How does an antibody grip a surface where nonpolar side chains lie among charged groups, amides and exposed backbone? It must cover the greasy parts while finding partners for the polar groups it buries. The target posing this problem is a protein from the Microgenomates group containing the N-terminal domain of the ATP synthase F1 delta/epsilon subunit.

Target sequence: MISTLHVNIKAKDRIIYEGDVTAVTSFNDIGLFDILPLHENFISIVKNKVILHKNDAQREFKIEAGVLKVRDNKVNIYIGH

Starting antibody Fv: VH: EVKLLESGGGLVKPGGSLKLSCTASGISISNYVLSWVRQIPEKRLEWVASIYDKGNSYYPDSVAGRFTISRDNVRNILYLQMSSLRSEDTALYYCARGLLLGYWGQGTLVTVSS VL: DIVMTQAAFSNPVTLGTSASISCRSTKSNSKGEFSPPVYWYLQKPGQSPQLLIYQNSNRFSGVPNRFSSSGSGTDFTLRISRVEAEDVGVYYCAQNSIRSSTFGGGTKLEIK

Residues are numbered sequentially along each chain. Nothing here is measured: the structures are predicted, and every statement about binding is inferred from them. Each candidate is compared with the parent sequence, the best design up to that point.

Q: In CDR-L3, light-chain Asn96 only grazes target Gln58. What does N96L do?

A: Predicted affinity is far higher, and this candidate becomes the parent sequence. Leu96 hydrogen-bonds to Gln58 through its backbone. Its side chain cannot form such bonds, so it may help by settling the loop.

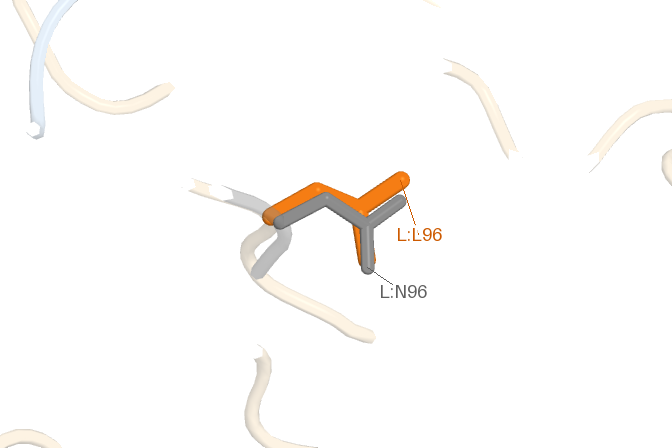
Light-chain N96L, old side chain gray and new one orange, with no target residue (blue in other close-ups) near enough to draw. Here and below, any dashes link polar atoms that lie close in one sampled model; a bond that most other predictions lack is treated as absent in the text.

Q: Light-chain Tyr39, in CDR-L1, lies against target Gln58 and hydrogen-bonds to it. How does Y39N fare?

A: It lowers predicted affinity. Asn39 makes no lasting target contact, and light-chain Gln55 and Leu96 also lose their bonds to Gln58. Asparagine is probably too short to reach.

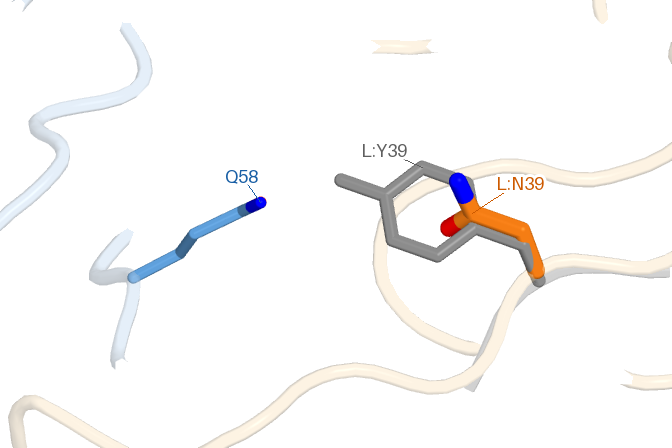
Light-chain Y39N with target Gln58.

Q: Light-chain Lys27, in CDR-L1, forms a salt bridge with target Asp56. What follows from K27Y?

A: Predicted affinity is much lower, and the complex cannot be modelled with confidence. A neutral, bulky ring may suit this acidic spot less than a flexible, positive side chain.

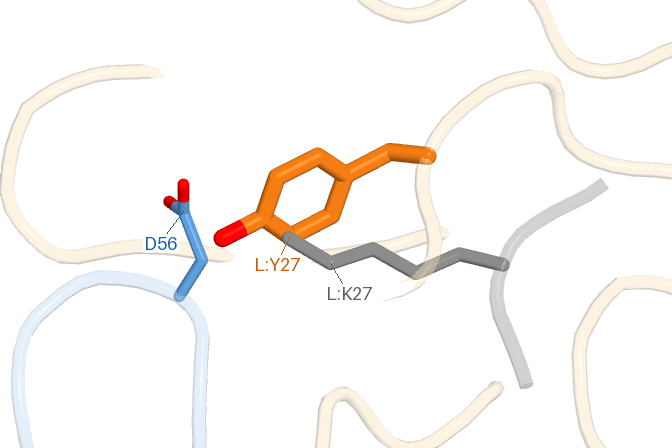
Light-chain K27Y with target Asp56.

Q: In CDR-L2, light-chain Gln55 rests on target Ile51 and hydrogen-bonds to target Gln58. What about Q55L?

A: The candidate has lower predicted affinity. Leu55 touches both residues but cannot keep the hydrogen bond, and light-chain Tyr39 loses its own bond to Gln58. Nonpolar contact seems a poor replacement for an amide here.

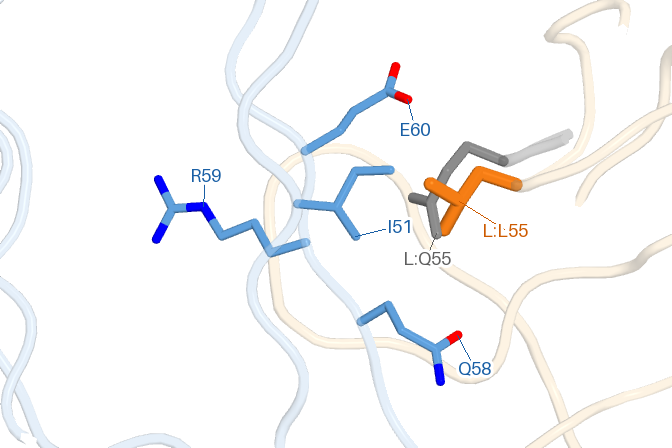
Light-chain Q55L with target Ile51, Gln58, Arg59 and Glu60.

Q: Heavy-chain Asn31, in CDR-H1, sits against target His39. What happens with N31P?

A: Predicted affinity comes out lower. Pro31 merely brushes target Asp34 and His39. Its compact ring likely covers too little surface and may constrain the loop.

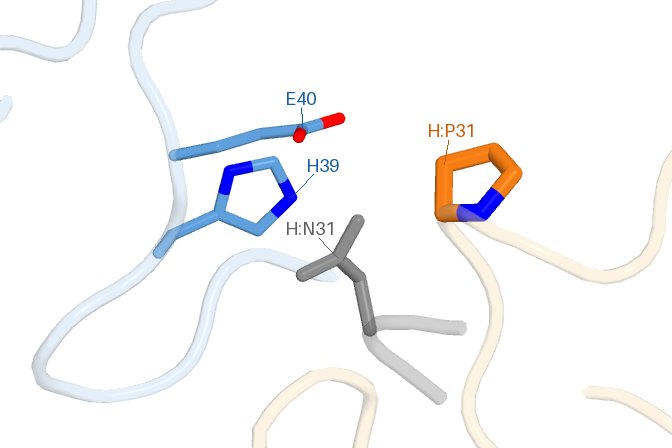
Heavy-chain N31P with target His39 and Glu40.

Q: Heavy-chain Leu99, in CDR-H3, contacts target Asp34 and His53, and its backbone hydrogen-bonds to Asp34. How does L99I compare?

A: Predicted affinity is lower. Ile99 keeps the same contacts, so they do not explain the result. Branching closer to the backbone may subtly disturb the fit.

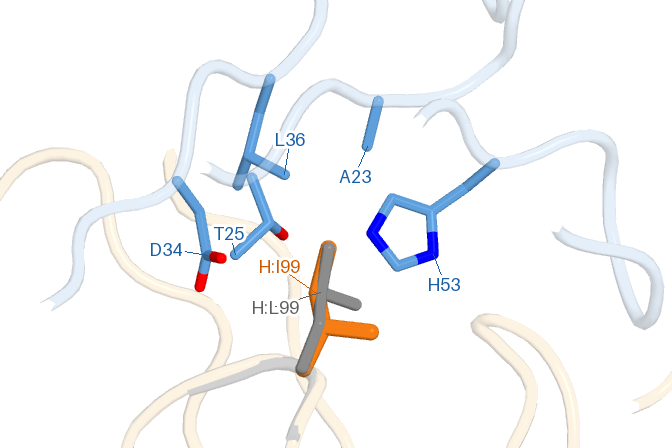
Heavy-chain L99I with target Ala23, Thr25, Asp34, Leu36 and His53.

Q: Light-chain Tyr39 offers target Gln58 a ring and a hydrogen bond. What does Y39R bring?

A: It brings far lower predicted affinity, with no dependable model of the complex. Arginine has length and hydrogen-bond donors, but its charge and flexibility may be unsuitable here.

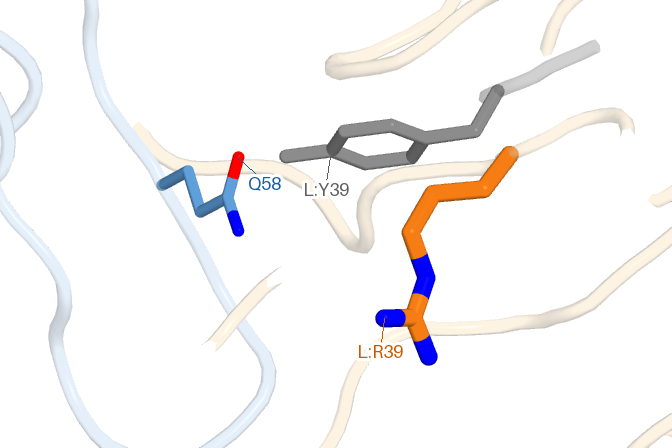
Light-chain Y39R with target Gln58.

Q: In CDR-H1, heavy-chain Tyr32 leans on target Phe33. What is the effect of Y32Q?

A: Predicted affinity is higher, and the substitution is carried forward. Gln32 has no persistent target contact, but heavy-chain Asn31 now hydrogen-bonds to target Glu40, and heavy-chain Tyr103 to the backbone of target Leu32. Removing the ring may let the heavy chain seat better. Meanwhile, light-chain Lys27 loses its salt bridge and light-chain Gln55 and Leu96 their bonds to Gln58, so none of these looks indispensable.

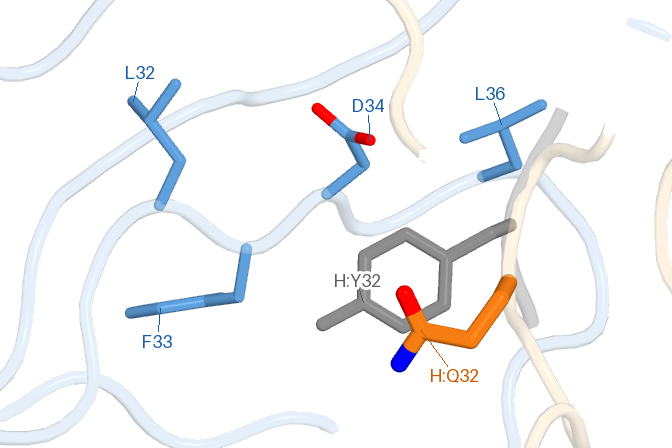
Heavy-chain Y32Q with target Leu32, Phe33, Asp34 and Leu36.

Q: Heavy-chain Tyr52, in CDR-H2, covers target Leu36. Where does Y52R lead?

A: It leads to lower predicted affinity. Arg52 still touches Leu36 and adds a hydrogen bond to the backbone of target Pro37. That apparently fails to compensate for replacing a ring with a charge beside a nonpolar residue.

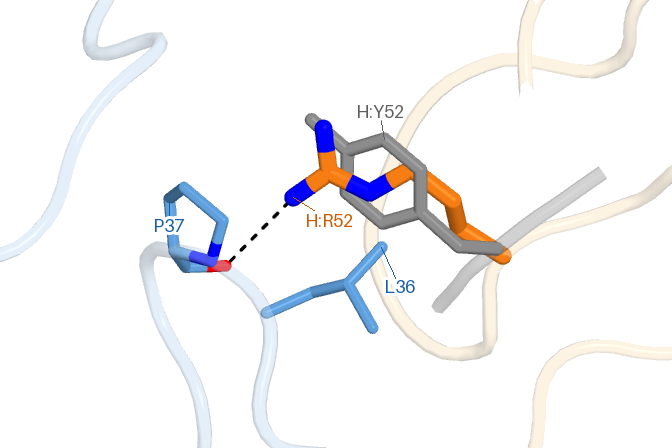
Heavy-chain Y52R with target Leu36 and Pro37.

Q: Light-chain Tyr39 still touches and hydrogen-bonds to target Gln58. How does Y39N fare in the current parent sequence?

A: This time predicted affinity is far lower. Asn39 again fails to hold the target, even though light-chain Lys27 regains its salt bridge. Together, the substitutions here suggest a need for tyrosine's rigid reach and neutral polar tip.

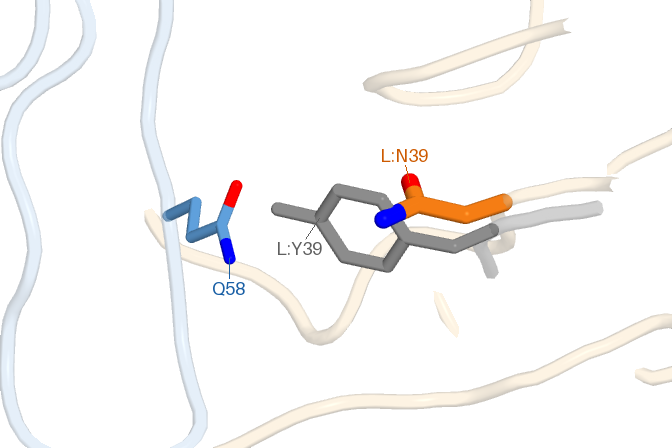
Light-chain Y39N in the updated parent sequence, with target Gln58.

Q: Light-chain Pro36, in CDR-L1, skims target Asp56, Ala57 and Gln58. What does P36H change?

A: The candidate, with higher predicted affinity, becomes the parent sequence. His36 lies against Asp56 and Ala57 and hydrogen-bonds to Asp56, while light-chain Gln55 and Leu96 recover their bonds to Gln58. The larger side chain probably fills space that proline leaves open.

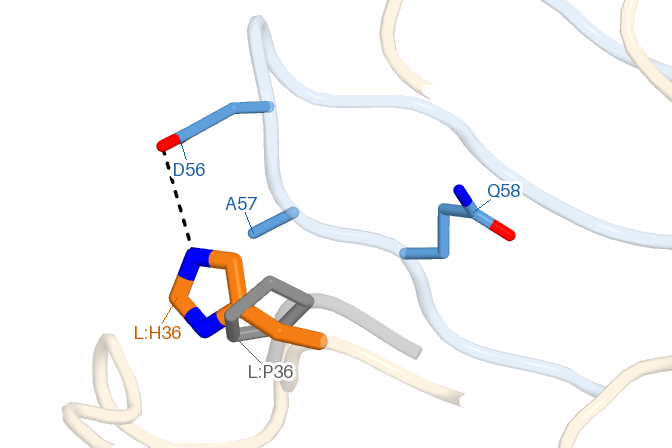
Light-chain P36H with target Asp56, Ala57 and Gln58.

Q: The backbone of light-chain Leu96 hydrogen-bonds to target Gln58. What comes of L96Y?

A: The prediction is for lower affinity. Tyr96 loses that bond and makes only glancing contact with target Asp56 and Gln58. The bigger ring may push the backbone out of position.

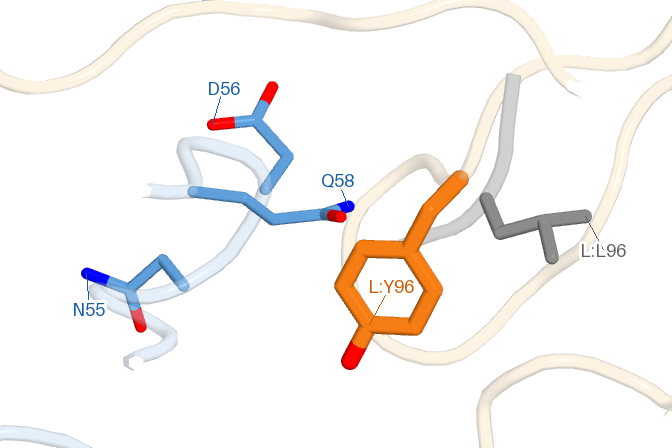
Light-chain L96Y with target Asn55, Asp56 and Gln58.

Q: Heavy-chain Asn31 now touches target His39 and hydrogen-bonds to target Glu40. How does N31F perform?

A: Predicted affinity is higher, and the substitution joins the parent sequence. Phe31 gives up the hydrogen bond but lies against both residues, and heavy-chain Tyr52 gains bonds to the backbone of target Leu36 and Pro37. A broad nonpolar face may be worth more here than one polar link.

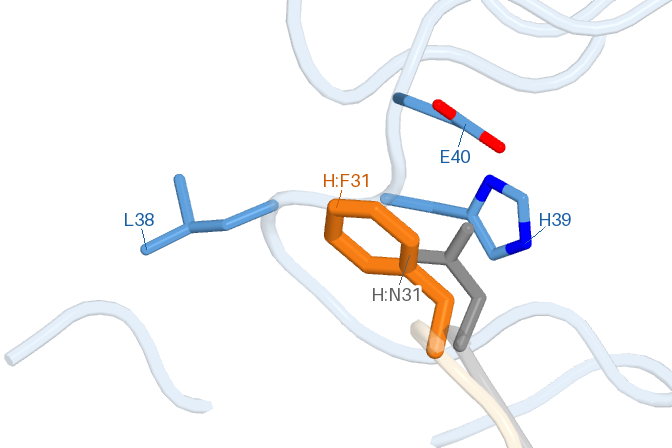
Heavy-chain N31F with target Leu38, His39 and Glu40.

Q: With heavy-chain Phe31 resting on target His39 and Glu40, what does F31H do?

A: Predicted affinity drops. His31 touches the same residues, but heavy-chain Tyr52 loses its bonds to the target backbone and light-chain His36 its bond to Asp56. Phenylalanine's larger, less polar ring probably fits better.

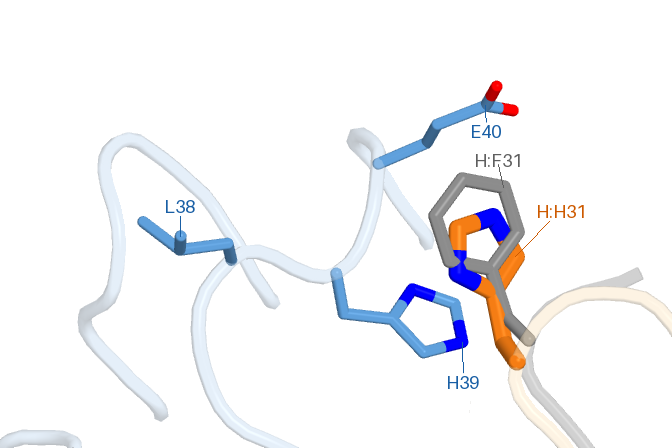
Heavy-chain F31H with target Leu38, His39 and Glu40.

Q: Light-chain His36 contacts target Asp56 and Ala57 and hydrogen-bonds to Asp56. What happens with H36Y?

A: Predicted affinity is about the same, so the parent sequence keeps histidine. Tyr36 covers both residues without the hydrogen bond, suggesting that ring contact matters more than that bond.

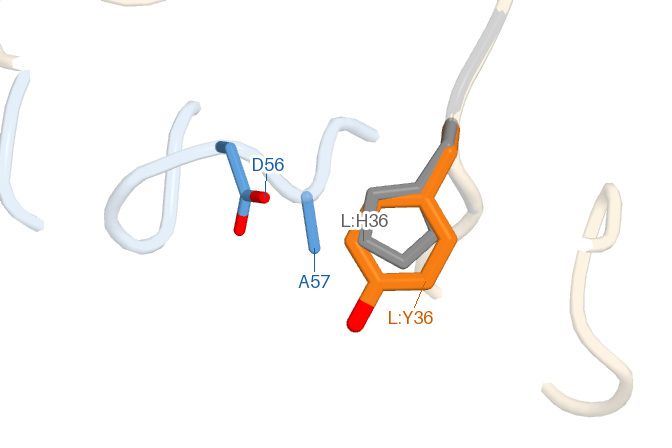
Light-chain H36Y with target Asp56 and Ala57.

The best design carries heavy-chain N31F+Y32Q and light-chain P36H+N96L. Its interface is confidently modelled, and its predicted affinity is far higher than the starting antibody's.

Final sequence: VH: EVKLLESGGGLVKPGGSLKLSCTASGISISFQVLSWVRQIPEKRLEWVASIYDKGNSYYPDSVAGRFTISRDNVRNILYLQMSSLRSEDTALYYCARGLLLGYWGQGTLVTVSS VL: DIVMTQAAFSNPVTLGTSASISCRSTKSNSKGEFSHPVYWYLQKPGQSPQLLIYQNSNRFSGVPNRFSSSGSGTDFTLRISRVEAEDVGVYYCAQLSIRSSTFGGGTKLEIK

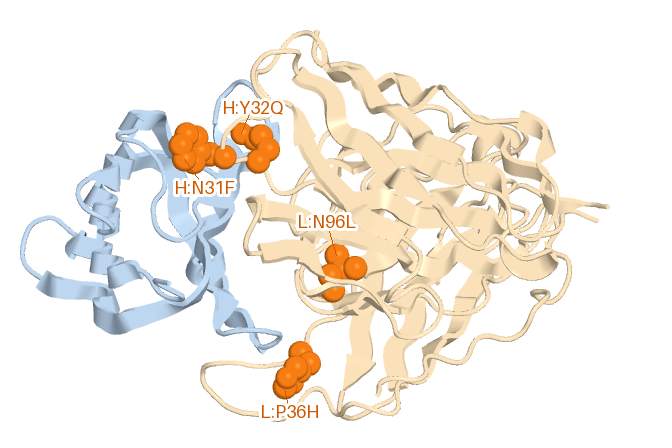
The final complex, target pale blue and binder pale orange, with side chains that differ from the start as orange spheres.

What does this target want? Around target Asp56 to Arg59, the predictions favor light-chain Tyr39 and Gln55 as neutral partners for Gln58, lysine at 27, an aromatic ring at 36 and leucine at 96. Light-chain Phe34 spreads across this region and Glu33 pairs with target Arg59, though neither is varied here.

Along target Leu32 to Glu40, the predictions favor heavy-chain phenylalanine at 31, glutamine over tyrosine at 32, tyrosine at 52 and leucine at 99.

They disfavor arginine in place of light-chain Tyr39 or heavy-chain Tyr52, shortening Tyr39, leucine at light-chain 55, and tyrosine at light-chain 27 or 96. Proline or histidine at heavy-chain 31 and isoleucine at heavy-chain 99 also fall short. An added hydrogen bond does not guarantee higher predicted affinity, so judge each side chain by its fit and its effect on neighboring contacts.